Scientist: The target is a DUF523 domain-containing protein from Clostridia: MKRILMVSHCVLNSFCENPPARDDYRADILKVVTEKNLSIFQLPCPELCYQGLDRNSIYPCSDEAAAYERYCESLMEPIIKNIDEYEKNGIEISGIIGIETSPSCSVMEKGAIMMKVLFDHLKKKGIKISMQTDMPIRKGENLFIEELKKI

The starting design is an 87-residue minibinder: GESLEEKNKRKQRNHLVEYLKWRLSEEDAPAPQEAAKEVKAIIKKSGLGSKEEVEKVLEILKKYEEESGNPMIRKIKEFIERERKRV

How does it sit?

Colleague: All structures and binding outcomes here are computed, not measured. Binder helix 1 lies across the target's loops, with H15, Y19 and W22 around target Y59, T101 and E109, and K7 and K11 pairing with target D54. Helix 4 reaches target E100, T101 and R138.

Scientist: Take N14→D/F79→Y/R86→L. N14 grazes target N56, F79 rests on target T101, and R86 pairs with target D23 while lying against target R138.

Colleague: Computed binding stays about level. None of the new residues makes a steady contact, while binder Q12 picks up target P19 and P20, perhaps compensating. We keep the starting design.

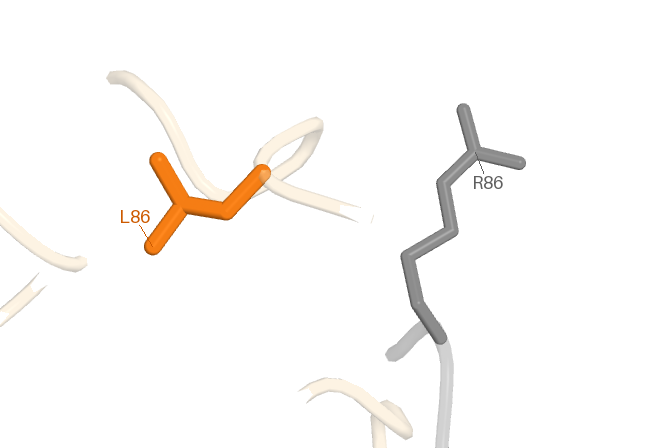
R86→L, with the old binder overlaid on the new pose and no target residue near enough to draw; close-ups show old side chains gray, new ones orange and target residues blue. Dashes in these pictures mark polar contacts in a single prediction; the text goes by what most predictions agree on, which may be fewer bonds.

Scientist: What about K11→V, at a salt bridge to target D54?

Colleague: The modelled interaction hardly changes, so the start stands. Valine packs against target N18 and P19, which may offset the lost charge pair.

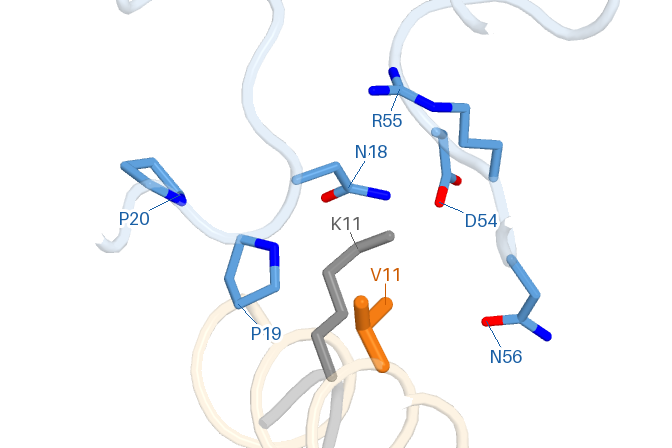
K11→V with target N18, P19 and D54.

Scientist: Q12 only brushes target R138. What does Q12→M do?

Colleague: It is predicted to boost binding greatly and becomes the running best. Methionine settles on target P19, where a flexible, nonpolar chain probably suits the proline ring better than a polar amide. Binder H15 also gains packing on target Y59, and R82 and E83 on target R138.

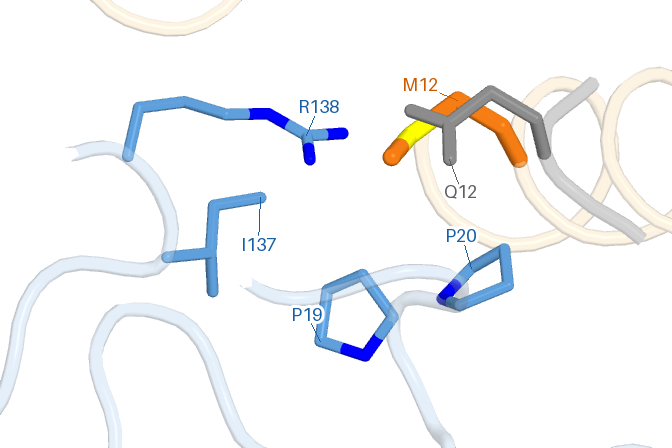
Q12→M with target P19, P20 and R138.

Scientist: Next is N14→R/E18→Y/M72→Q. N14 skims target N56, E18 lies on target Y59, and M72 has no steady partner.

Colleague: Computed binding goes up, and all three carry forward. R14 packs on target N56 and hydrogen-bonds to the target S57 backbone, Y18 stays on target Y59, and Q72 makes no steady contact. Longer reach or aromatic packing could help, but neither is isolated here.

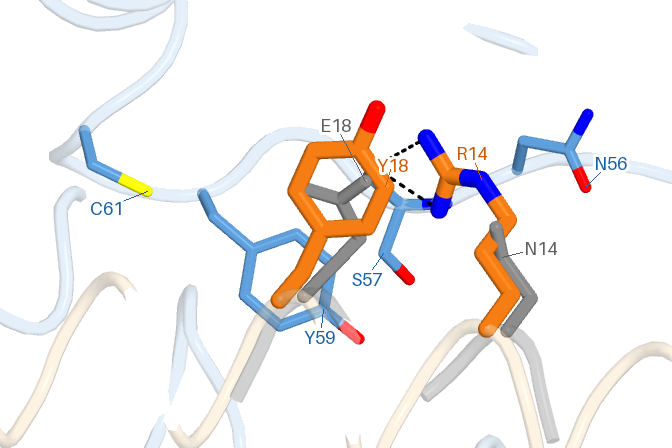
N14→R/E18→Y with target N56, S57 and Y59.

Scientist: And K21→Y, where the lysine just reaches target C61?

Colleague: The calculation is indifferent, and the running best stays. Tyrosine packs on target C61, but binder R82 leaves target R138, possibly cancelling any gain.

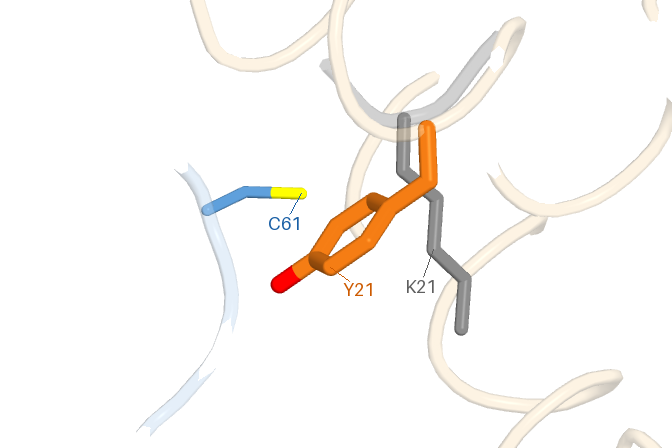
K21→Y with target C61.

Scientist: What about Y18→M/K21→Y/S46→P? Y18 rests on target Y59, K21 grazes target C61, and loop residue S46 has no steady contact.

Colleague: The modelled interaction gets stronger, making this the running best. M18 packs on target Y59 and Y21 on target C61, while P46 stays out of contact. Since K21→Y alone is neutral, the gain presumably needs another change. Methionine may fit better, or proline may stiffen the loop; the contacts don't settle it.

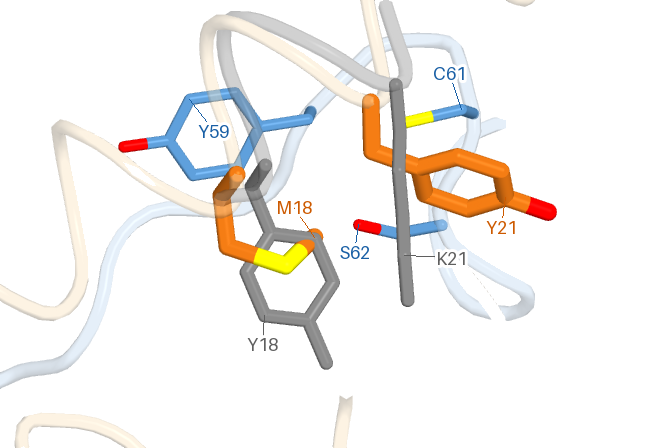
Y18→M/K21→Y with target Y59, C61 and S62.

Scientist: Consider Y21→F/W22→K/S25→T. Y21 packs on target C61, S25 brushes it, and W22 spreads over target Y59, P60, S102, P103, E109, G111 and A112.

Colleague: That is disfavored by the calculation and dropped. F21 and T25 behave like their predecessors. K22 keeps target P60 and takes over binder R23's salt bridge to target E109. The likeliest cost is losing tryptophan's broad ring, which a thin lysine cannot replace.

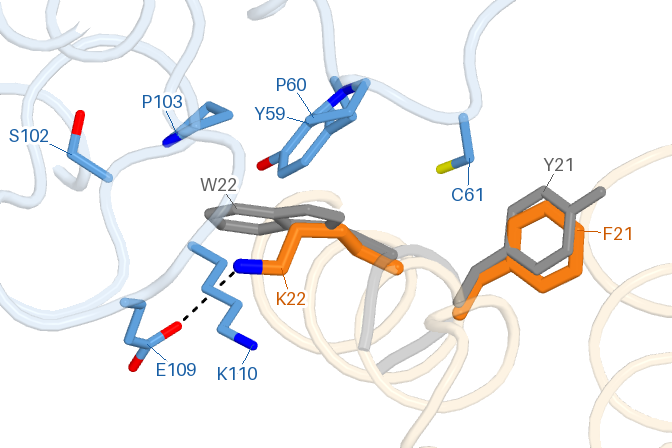
Y21→F/W22→K with target P60, C61, P103 and E109.

Scientist: How about K7→E/R23→N/F79→Y? K7 pairs with target D54, R23 with target E109 and the target K110 backbone, and F79 touches target T101 and I137.

Colleague: Computed binding goes down sharply, so we leave it. E7 puts a negative charge beside target D54, N23 scarcely reaches target E109, and Y79 keeps only target T101. Losing two salt bridges while adding repulsion probably explains much of it.

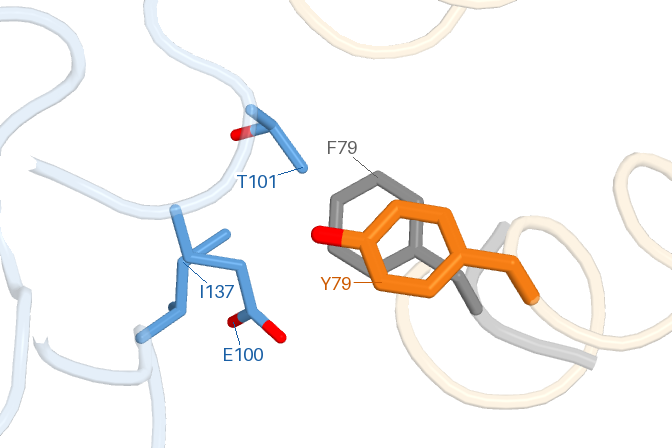
F79→Y with target E100, T101 and I137.

Scientist: R14 contacts target N56 and the target S57 backbone. What happens on reverting it, R14→N?

Colleague: Predicted binding is essentially unchanged, though asparagine merely grazes target N56. R14 stays, but its contacts look dispensable, suggesting the earlier gain owed more to the accompanying changes.

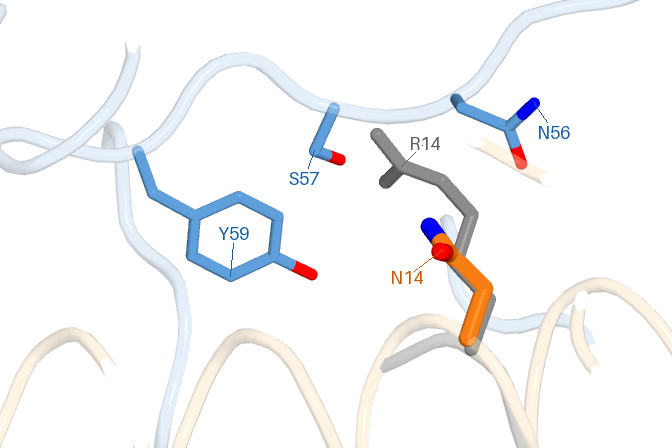
R14→N with target N56, S57 and Y59.

Scientist: And R82→E, where the arginine lies against target R138?

Colleague: The modelled interaction is about the same, and R82 remains. Glutamate finds no steady partner, so an opposite charge nearby doesn't guarantee a salt bridge.

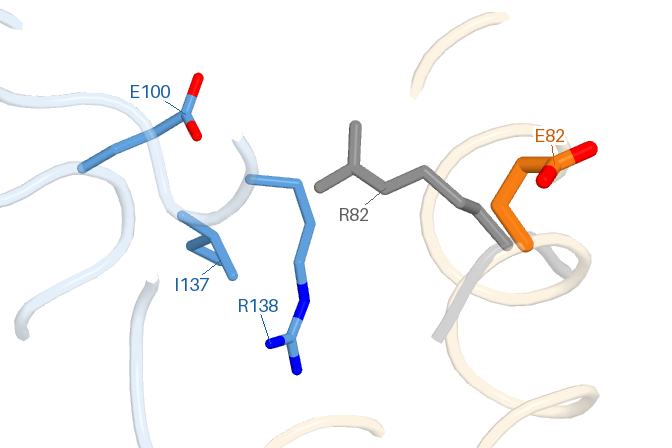
R82→E with target E100, I137 and R138.

Scientist: Then K7→E/R82→K/E83→S. K7 pairs with target D54; R82 and E83 both pack on target R138, E83 with a salt bridge.

Colleague: This is predicted to diminish binding and isn't kept. E7 faces target D54's like charge, K82 brushes target E141, and S83 hardly reaches target R138. Because position 82 tolerates even charge reversal, I suspect the other two changes.

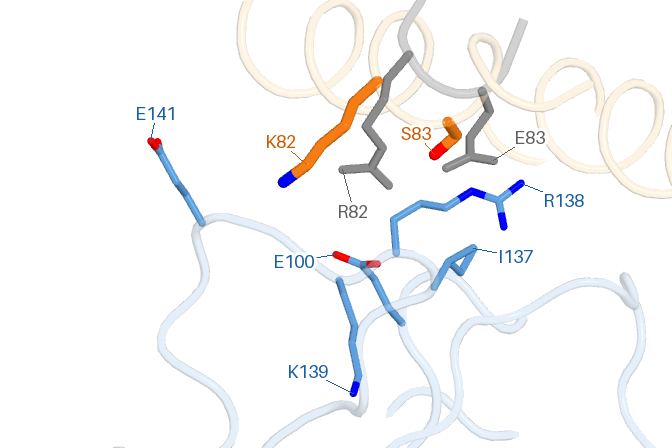
R82→K/E83→S with target E100, R138 and E141.

Scientist: What of K11→Y/H15→F/Y19→P? K11 contacts target P20, D54 and R55. H15 packs on target P19 and hydrogen-bonds to target Y59 and T101. Y19 touches target T101 and E109.

Colleague: The modelled interaction gets much weaker, and the design is set aside. The pose shifts: Y11 and F15 move onto target A21, and binder P19 keeps only target T101. Phenylalanine cannot make histidine's hydrogen bonds, and proline tends to disrupt helices; either could contribute.

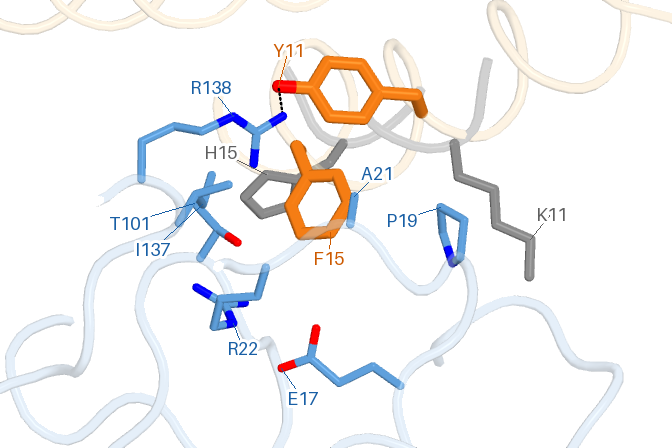
K11→Y/H15→F with target P19, A21 and T101, the old binder overlaid on the new pose.

Scientist: Now K11→F/M12→I/E83→R. K11 pairs with target D54, M12 sits on target P19, and E83 pairs with target R138.

Colleague: It is strongly disfavored by the calculation, so nothing carries forward. The binder shifts, with F11 skimming target E17, I12 on target A21 and R83 pairing with target E100. Valine is tolerated at 11 in the starting design, so aromatic bulk may matter more than lost charge, and branched isoleucine may not reproduce methionine's fit.

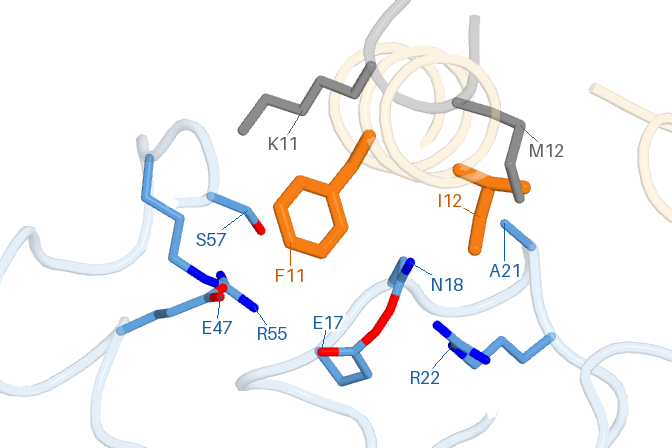
K11→F/M12→I with target E17, A21 and R55.

Scientist: What about Y21→L/R82→L/R86→Y? Y21 packs on target C61, and both arginines on target R138.

Colleague: Computed binding goes down, and the running best holds. L21 keeps target C61 and Y86 keeps target R138, but L82 and binder E83 no longer pack on that arginine. Looser packing there is possible, though the contacts give no clear explanation.

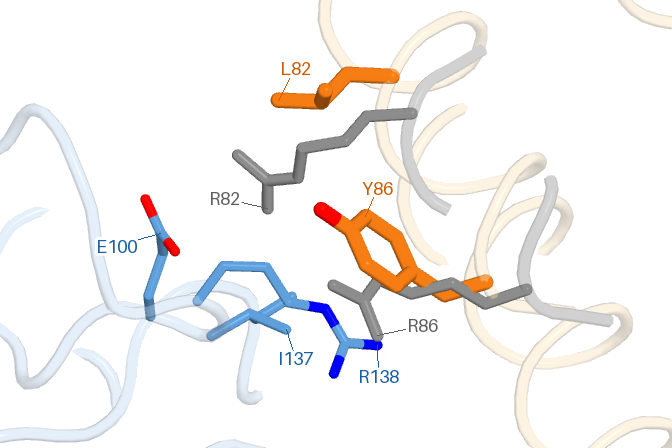
R82→L/R86→Y with target E100, I137 and R138.

Scientist: And H15→E/S25→R/E83→A? H15 contacts target P19, Y59 and T101, S25 grazes target C61, and E83 pairs with target R138.

Colleague: These are predicted to diminish binding severely and are discarded. No reliable pose emerges, so there are no contacts to read. Burying a charge in histidine's central spot is a plausible cause, but untested alone.

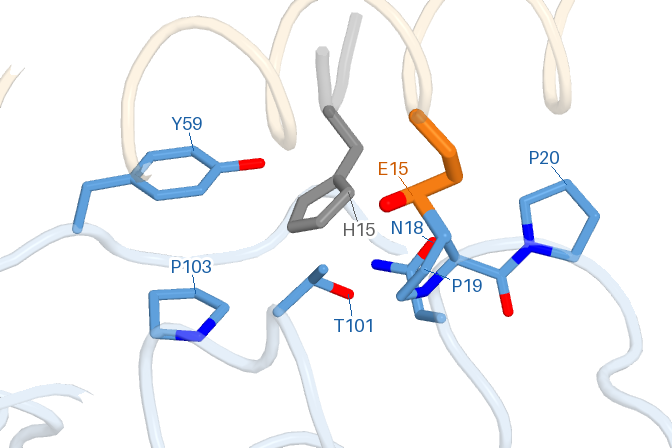
H15→E with target P19, Y59 and T101.

Scientist: Y19 packs on target T101 and E109 and hydrogen-bonds to the latter. What does Y19→F do?

Colleague: Computed binding holds roughly steady, and tyrosine stays. Phenylalanine keeps both packing contacts, suggesting the ring matters more than the hydroxyl.

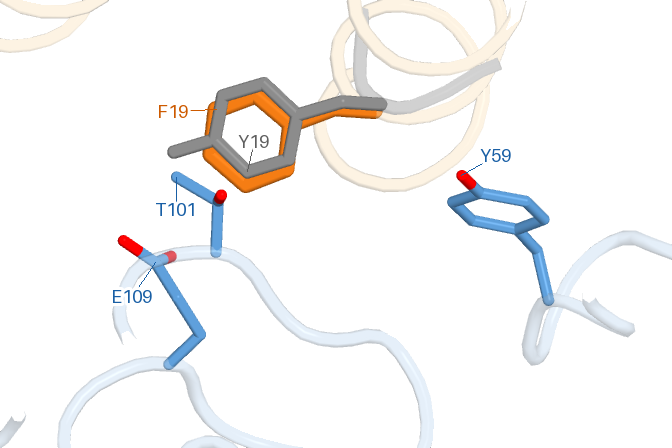
Y19→F with target Y59, T101 and E109.

Scientist: Which design is best overall?

Colleague: The one carrying Q12→M/N14→R/E18→M/K21→Y/S46→P/M72→Q, with a confident modelled interface and far stronger predicted binding than the start: GESLEEKNKRKMRRHLVMYLYWRLSEEDAPAPQEAAKEVKAIIKKPGLGSKEEVEKVLEILKKYEEESGNPQIRKIKEFIERERKRV

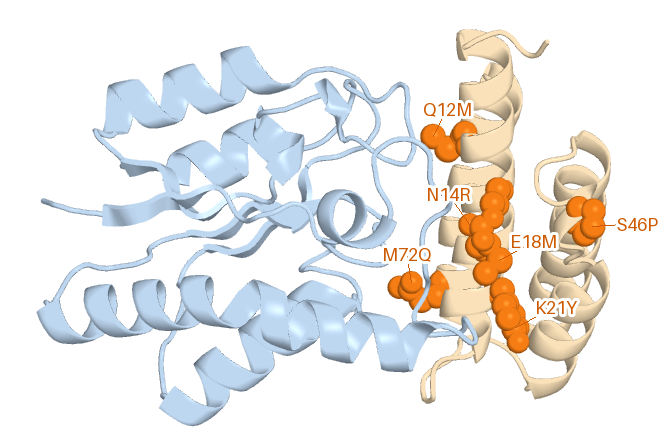
The final complex, with the target pale blue, the binder pale orange and side chains differing from the start as orange spheres.

Scientist: So what does this target want?

Colleague: The predictions favor a helix presenting methionine at 12 to target P19, the clearest single gain. They also favor keeping H15 between target Y59 and T101, an aromatic ring at 19 and broad W22, with M18 and Y21 covering target Y59 and C61. Around these, they favor complementary charges: K7 for target D54, R23 for target E109 and E83 for target R138. Positions 14 and 82 look forgiving. The changes to avoid, all judged in combinations, are an acid at 7, aromatics at 11, proline at 19, and replacing H15 or W22.